The target is a single-stranded DNA-binding protein from Bacteroidales: MKAMNNFTISGFVVNDAKVKNFEKASVARFGLSFRTTEKKGDQKVKKSSILDMETWIKKDDTATIDMLKKGTLIKVEGFFKADSYTKDGKEVHKTVFAVTKIEIIETKAPKVA

The starting binder is an antibody Fv: VH: QVQLQESGPGLVKPSETLSLTCTVSGFSVSDYLLHWVRQAPGKGLEWLGVIYLDVGEFYNTPFTSRLTISVDTSKNQFSLKLSSVTAADTAVYYCARTQRYYFSHWGQGTLVTVSS VL: EIVLTQSPDFQSVTPKEKVTITCRASQSVGSYLHWYQQKPDQSPKLLIKHASTLNSGIPSRFSGSGSGTDFTLTINSLEAEDAATYYCQQSYNAPRTFGQGTKLEIK

Backbone model:
Amino acid sequence: MKAMNNFTISGFVVNDAKVKNFEKASVARFGLSFRTTEKKGDQKVKKSSILDMETWIKKDDTATIDMLKKGTLIKVEGFFKADSYTKDGKEVHKTVFAVTKIEIIETKAPKVA
Amino acid sequence: QVQLQESGPGLVKPSETLSLTCTVSGFSVSDYLLHWVRQAPGKGLEWLGVIYLDVGEFYNTPFTSRLTISVDTSKNQFSLKLSSVTAADTAVYYCARTQRYYFSHWGQGTLVTVSS
Amino acid sequence: EIVLTQSPDFQSVTPKEKVTITCRASQSVGSYLHWYQQKPDQSPKLLIKHASTLNSGIPSRFSGSGSGTDFTLTINSLEAEDAATYYCQQSYNAPRTFGQGTKLEIK
Repeated sequence: MKAMNNFTISGFVVNDAKVKNFEKASVARFGLSFRTTEKKGDQKVKKSSILDMETWIKKDDTATIDMLKKGTLIKVEGFFKADSYTKDGKEVHKTVFAVTKIEIIETKAPKVA
Repeated sequence: QVQLQESGPGLVKPSETLSLTCTVSGFSVSDYLLHWVRQAPGKGLEWLGVIYLDVGEFYNTPFTSRLTISVDTSKNQFSLKLSSVTAADTAVYYCARTQRYYFSHWGQGTLVTVSS
Repeated sequence: EIVLTQSPDFQSVTPKEKVTITCRASQSVGSYLHWYQQKPDQSPKLLIKHASTLNSGIPSRFSGSGSGTDFTLTINSLEAEDAATYYCQQSYNAPRTFGQGTKLEIK
């Protein structure tokens, strides 16, 4: 059995993805705005939140970058990573949302071609 | 037949909240991206924002602090609230839908005047 | 934001003539550009989607072309009912923006 570590979430891209280039690949980082429904007493309250996400891409992967434009409605799948790094002599721990699959959400299409 | 129809007060006082409802028929508000667009008298079209059911909303930058778009699935309606209005918010307000890219269907528009 | 600039702002034309309206984007929008017709006191009506695809029910005298930054709406043989204001609109990036409009009148 494989270990279970997956997320699936949909929302709007907050800003055009920022690309950082490395020797053999690039990473695209973007925010995803989404809603949750939370219970406060007897009421349900809807809240919008932003998750910071990253996806590793081939250099010059313009198709993926074009999907990550501000205001695009997407569905993403991926897994969580725990990263640590040193900043100002201190170890910092963070959760990384590593995106492995991106789909633009097209709402219900007319049945005719 | 697909129809969208805007409704709400045609006159709003400065500093108050503009509130409009779009009633739709021929489709479910859960199936499409739902938008508000406005047109000041004699001017061009200005996109205000979009909502997709409970997935999320996205507002044009000048309106992020004042605009709320919401959906009522039980009434097959979606709404706009624009707070702290001024005369600059006087416009014909349209509701519209997209599948993703283009505005395939529009309401007839309703004029909202902001005046004392 | 992406600015769309239409040309001309206004044109008076004789029926059966060919009319050409241009739309230039401040940056590439690929093929994510659409054209609308708006008559006085009416809502916009979709004519052309994705630069060149004619919307259902629109007469074949309308056509669109272009990609990237330069787009054209053509009315091949103008009819009297084509007097209206025409808008281009991009859906490449938020905010969705419209051109300033081109008003066509019949001589």

The site centres on target strands carrying Phe12, Leu73, Arg35 and Lys46. Loops contribute Asp16, Lys69, Lys70 and the stretch from Ile105 to Pro110, and a helix adds Asp66. Binder residues are marked VH or VL, and numbering is sequential along each chain. All structures and outcomes here are computed, with nothing measured at the bench.

The first mutant combines VH Q99I and Y101K and is predicted to strengthen binding. VH Gln99 hydrogen-bonds to target Thr107 and Lys108, whereas isoleucine only grazes Thr107. VH Lys101 brushes target Thr72 and Ile104, where tyrosine has no lasting contact. Elsewhere, VH Leu33 gains packing on target Leu73, while VH Asp54 loses its salt bridge to target Lys46. These mixed changes do not clearly explain the gain or single out either substitution. The pair becomes the running best.

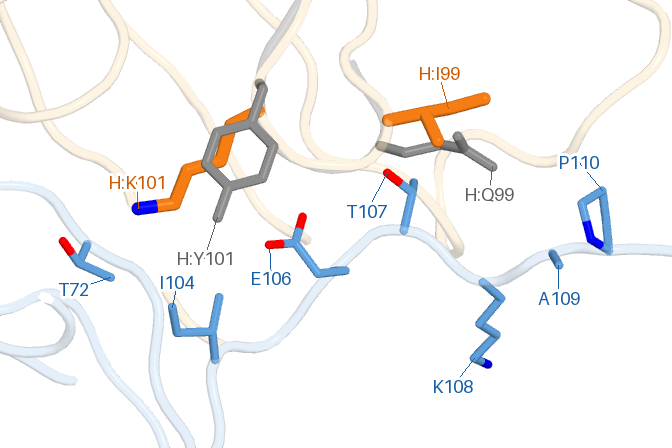
VH Q99I and Y101K are shown with old side chains in gray, new ones in orange and target residues, including Thr72, Ile104 and Thr107, in blue. Dashes in these pictures mark polar contacts in a single prediction; the text goes by what most predictions agree on, which may be fewer bonds.

VH Y52I is a far poorer predicted binder than the running best. The tyrosine lies against target Leu73 and Ile105, and with isoleucine the model cannot place the antibody reliably. A shorter, branched side chain may be unable to cover this hydrophobic patch.

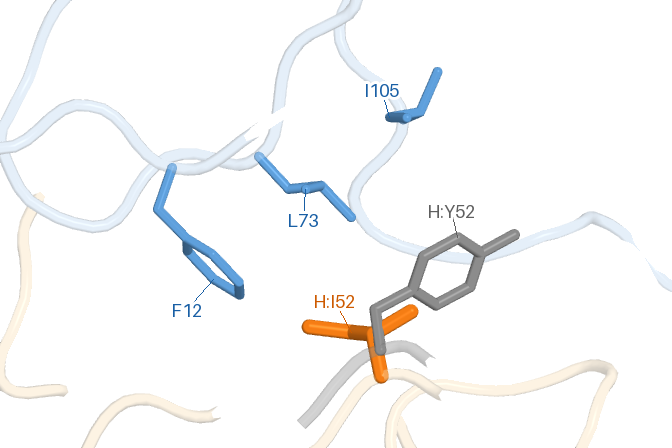
VH Y52I is shown with target Phe12, Leu73 and Ile105.

VH I99A is predicted to weaken binding. Alanine gives up the light touch on target Thr107, and hydrogen bonds from VH Tyr32 to target Lys108 and from VH Thr98 to target Thr107 also disappear. A larger side chain may help position these loops, and isoleucine stays.

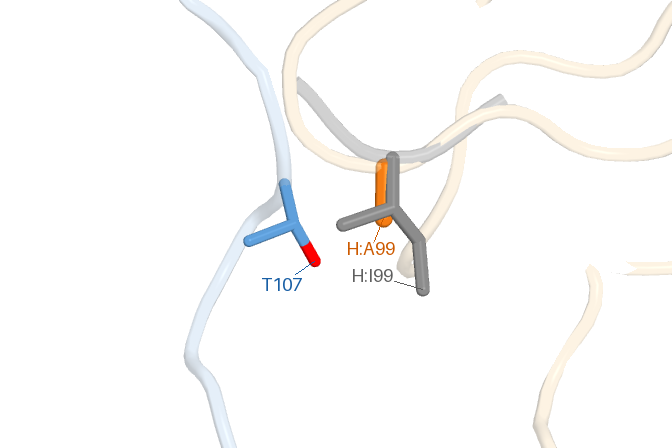
VH I99A is shown with target Thr107.

VL N93S scores above the running best and is carried forward. Asparagine and serine both hydrogen-bond to target Asp16, so the shorter serine may simply fit that bond better. Further off, VH Asp31 gains a backbone hydrogen bond with target Lys108, while VH Tyr32 and Thr98 lose their bonds to the same target loop.

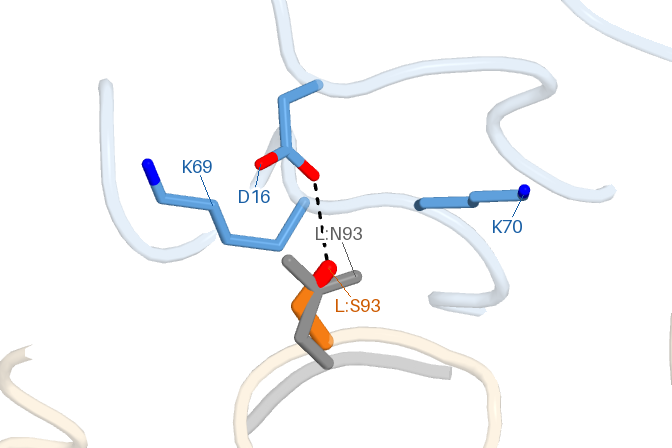
VL N93S is shown with target Asp16, Lys69 and Lys70.

Together, VH Y32T and L53G are predicted to be beneficial. Threonine keeps the tyrosine's packing on target Thr107, while glycine retains only faint contact with target Arg35 in place of a backbone hydrogen bond. VH Leu33 now reaches target Phe12, and the backbones of VH Leu33 and Thr98 bond to target Thr107. Smaller side chains may let the loops settle closer, though their separate effects are unknown. Both join the running best.

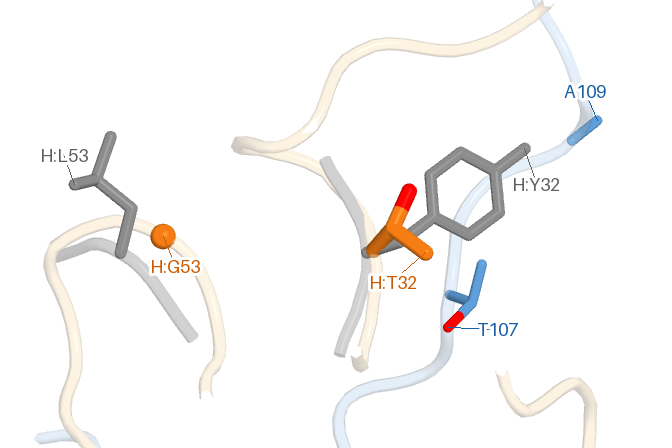
VH Y32T and L53G are shown with target Thr107 and Ala109.

With VH F58Q, the antibody is much less likely to bind, by the model. Phenylalanine rests against target Phe12, Lys70 and Gly71. Glutamine keeps the Phe12 contact and adds a hydrogen bond to the backbone of target Val13, apparently a poor exchange for the ring's broad nonpolar surface.

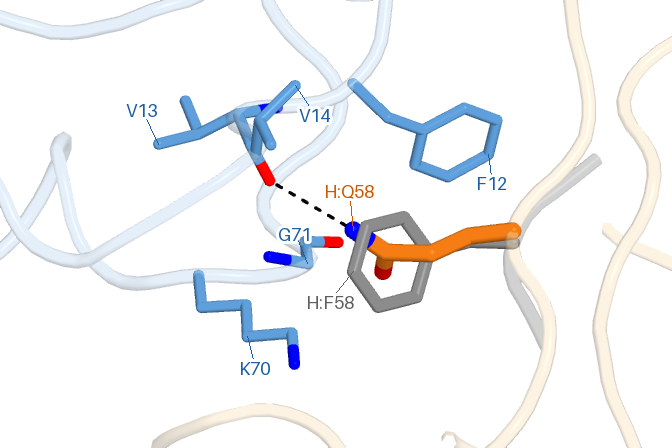
VH F58Q is shown with target Phe12, Val13, Lys70 and Gly71.

The mutant carrying VH I99P and VL S93Q scores far below the running best. Proline trades packing on target Thr107 for a backbone hydrogen bond, while VH Leu33 and Thr98 lose theirs to that residue. VL Gln93 still bonds to target Asp16, and VH Arg100 gains a salt bridge with target Glu106. Proline's rigidity, glutamine's length or both could be responsible.

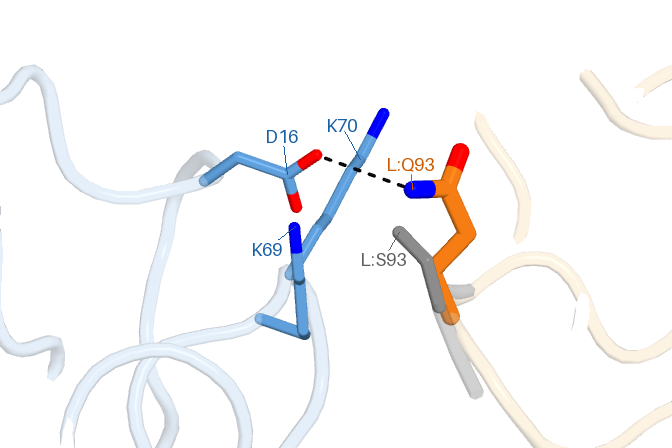
VL S93Q is shown with target Asp16, Lys69 and Lys70.

VH Y52I, now made on the current running best, is again predicted to weaken binding greatly. No reliable complex emerges, which suggests that the intervening substitutions have not reduced the need for tyrosine against target Leu73 and Ile105.

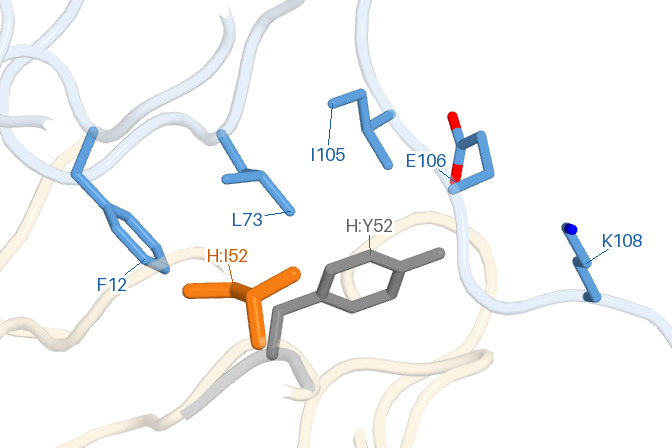
VH Y52I is laid onto the earlier design's pose, beside target Phe12, Leu73 and Ile105.

Pairing VH T32Y with VL A94S is predicted to be strongly deleterious. The restored tyrosine still meets target Thr107, but VH Leu33 and Ile99 lose their contacts with it. VL Ser94 stays against target Lys70 yet lacks alanine's backbone-to-backbone hydrogen bond. Both regions are disturbed, so neither substitution can take the blame alone.

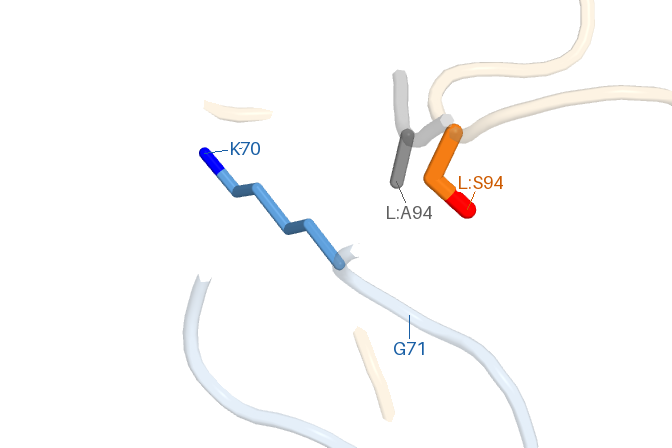
VL A94S is shown with target Lys70 and Gly71.

VH I99E is predicted to be neutral. Isoleucine, which by now packs against target Thr107, gives way to a glutamate that only skims target Pro110. Hydrophobic packing from this position therefore seems dispensable. The running best keeps isoleucine.

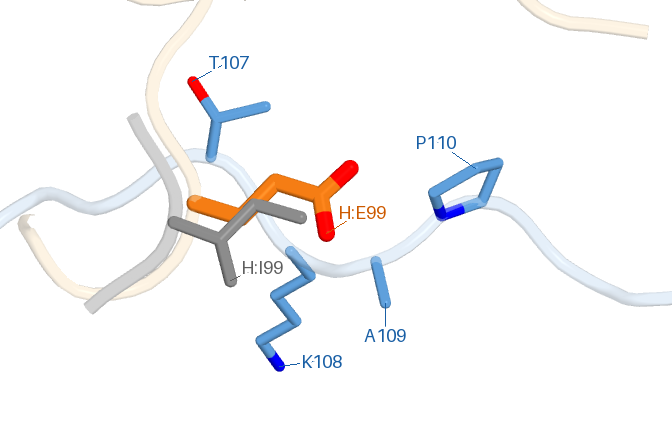
VH I99E is shown with target Thr107 through Pro110.

VH V50I with F58V yields a poorer predicted binder. VH Ile50 contacts target Phe12 just as valine does. VH Val58 also keeps that contact but no longer reaches target Lys70 and Gly71. This loss is a plausible cause, although the pair cannot establish it.

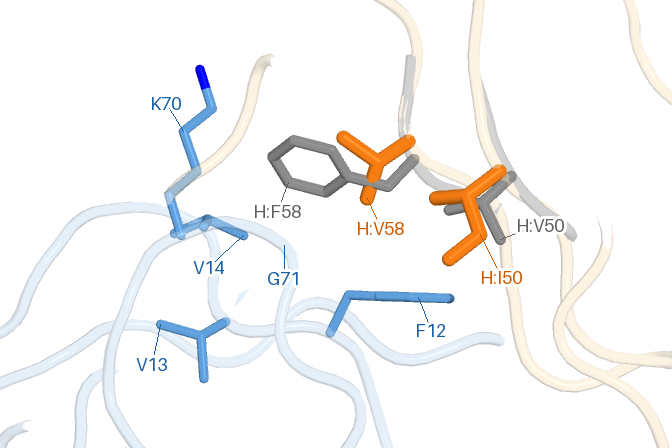
VH V50I and F58V are shown with target Phe12, Lys70 and Gly71.

Combining VH Y52F and VL A94W makes binding far less likely, by the model. The first removes a hydroxyl from the ring on target Leu73 and Ile105, and the second puts a bulky indole where alanine sits close to target Lys70. Crowding is conceivable, but there is no dependable structure to show the cause.

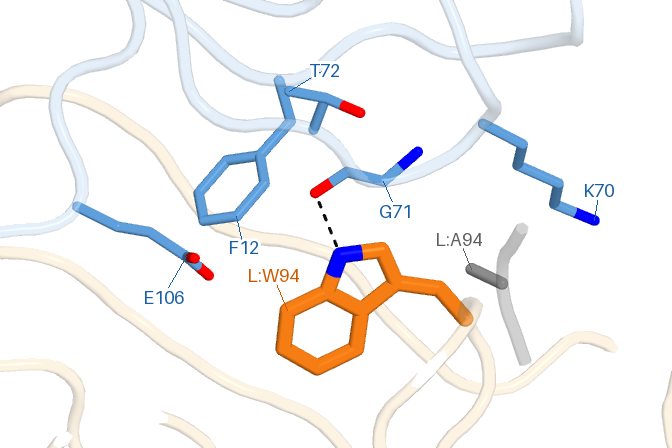
VL A94W is shown with target Phe12, Lys70 and Gly71.

VH F27E scores about level with the running best and is not adopted. Phenylalanine makes no persistent target contact, and glutamate only brushes target Thr107 and Lys108, consistent with a tolerant position at the rim.

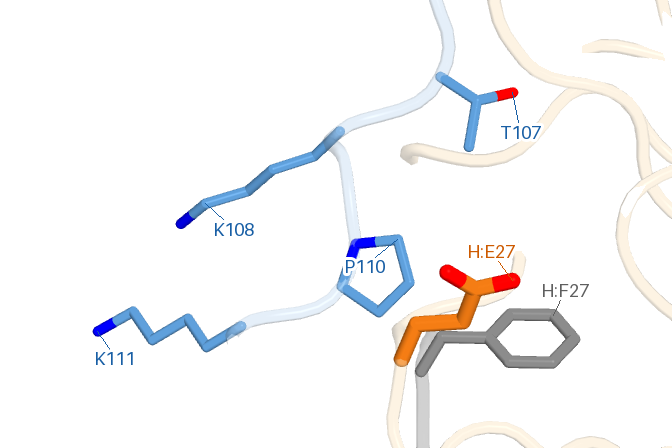
VH F27E is shown with target Thr107, Lys108, Pro110 and Lys111.

On its own, VH F58V is predicted to weaken binding. Contact with target Lys70 and Gly71 is lost again, and new packing of VH Tyr52 on target Phe12 does not make up for it. This substitution is thus enough to account for the decline seen alongside VH V50I. Valine costs less than glutamine here, perhaps because it remains nonpolar.

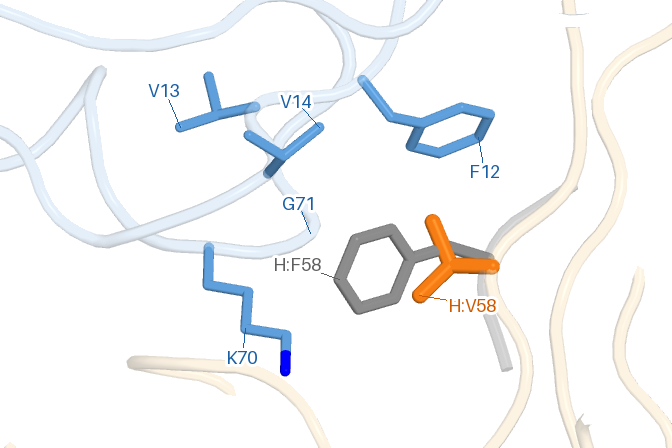
VH F58V is shown with target Phe12, Lys70 and Gly71.

The mutant with VH L33Q and VL Y92Q scores below the running best. VH Gln33 keeps target Leu73 and bonds to the backbone of target Ile105, but loses leucine's contacts with target Phe12 and Thr107. VL Gln92 keeps target Lys69 but loses tyrosine's packing and hydrogen bond with target Asp66. Either loss may outweigh the new polar contacts.

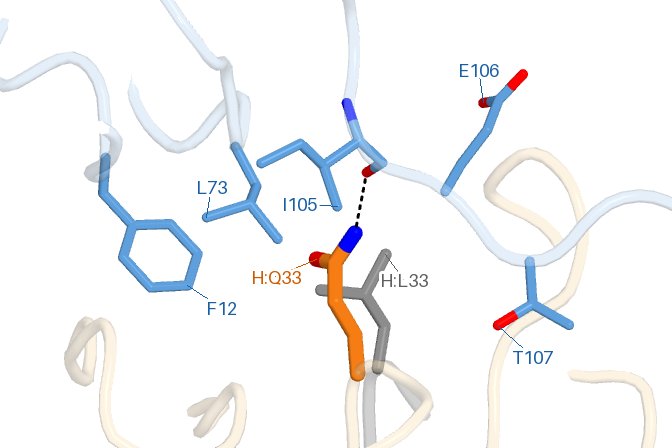
VH L33Q is shown with target Phe12, Leu73, Ile105 and Thr107.

VH K101Y together with VL A94S is predicted to be highly deleterious. In the running best, VH Lys101 lightly touches target Asp66 and Thr72, and VL Ala94 bonds to the backbone of target Lys70. The mutant cannot be placed with confidence, so its contacts are unknown. VL A94S is common to two large declines, which casts suspicion on it without isolating it.

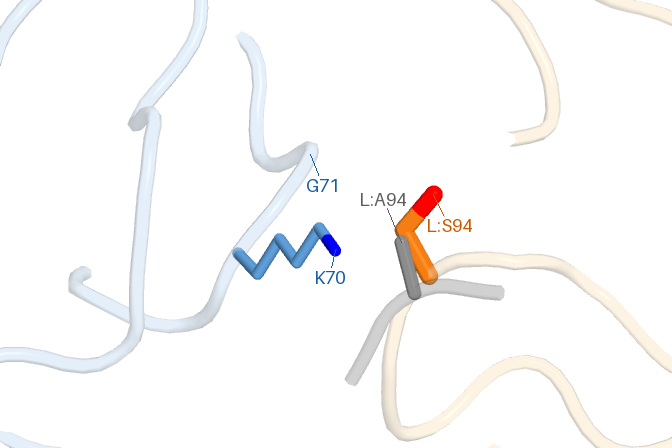
VL A94S is shown beside target Lys70 and Gly71.

VH D31W with VL S93N gives a poorer predicted binder. Aspartate holds target Lys108 through a salt bridge, packing and a backbone hydrogen bond, whereas tryptophan merely grazes target Thr107. VL Asn93 retains the bond to target Asp16 but reverses an earlier favorable substitution, so both changes may contribute.

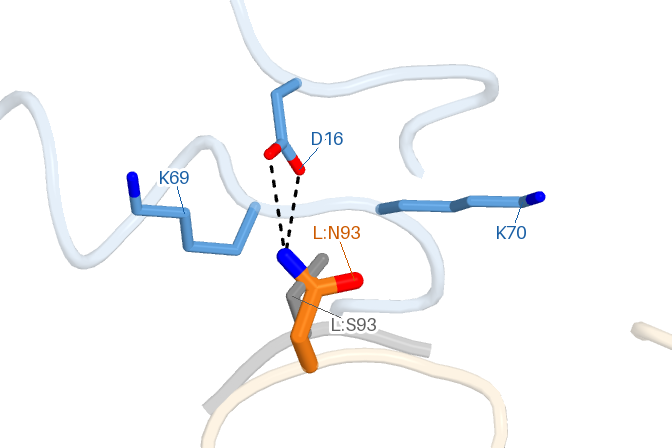
VL S93N is shown with target Asp16, Lys69 and Lys70.

The best design overall carries VH Y32T, L53G, Q99I and Y101K with VL N93S. It is a far better predicted binder than the start, and its interface is modelled with moderate confidence.

Its sequence is: VH: QVQLQESGPGLVKPSETLSLTCTVSGFSVSDTLLHWVRQAPGKGLEWLGVIYGDVGEFYNTPFTSRLTISVDTSKNQFSLKLSSVTAADTAVYYCARTIRKYFSHWGQGTLVTVSS VL: EIVLTQSPDFQSVTPKEKVTITCRASQSVGSYLHWYQQKPDQSPKLLIKHASTLNSGIPSRFSGSGSGTDFTLTINSLEAEDAATYYCQQSYSAPRTFGQGTKLEIK

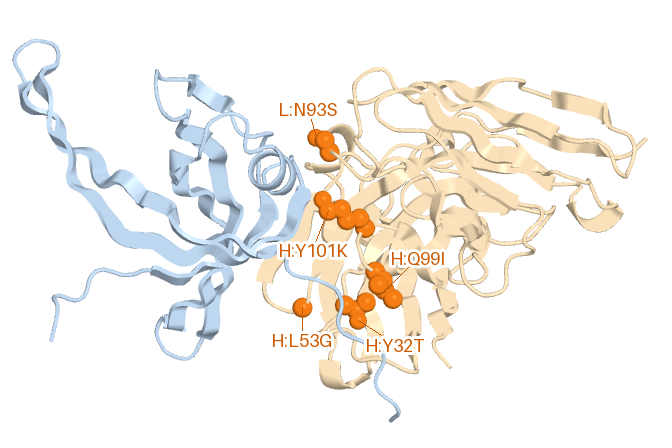
The final complex shows the target in pale blue, the binder in pale orange and side chains that differ from the start as orange spheres.

Against this target, the predictions favor aromatic and aliphatic cover for the hydrophobic patch. VH Tyr52 lies on target Leu73 and Ile105, VH Phe58 spans target Phe12, Lys70 and Gly71, and VH Leu33 and Val50 add packing on target Phe12. Around this core, acidic side chains meet basic ones: VH Asp31 pairs with target Lys108, and VH Asp54 and Glu57, neither of them varied, face the target's Arg35 and Lys46 region. Serine is preferred to asparagine at VL 93, opposite target Asp16, and VL Tyr92 covers target Asp66 and Lys69. Small residues at VH 32 and 53 are favored as a pair, as are VH Ile99 and Lys101, while VH 27 and 99 tolerate glutamate.

The clearest things to avoid are replacing the rings at VH 52 or 58 with smaller nonaromatic side chains and trimming VH 99 to alanine. With less certainty, because the evidence comes from paired substitutions, the predictions also disfavor enlarging VL Ala94, placing proline at VH 99 or tryptophan at VH 31, and putting glutamine at VH 33 or VL 92.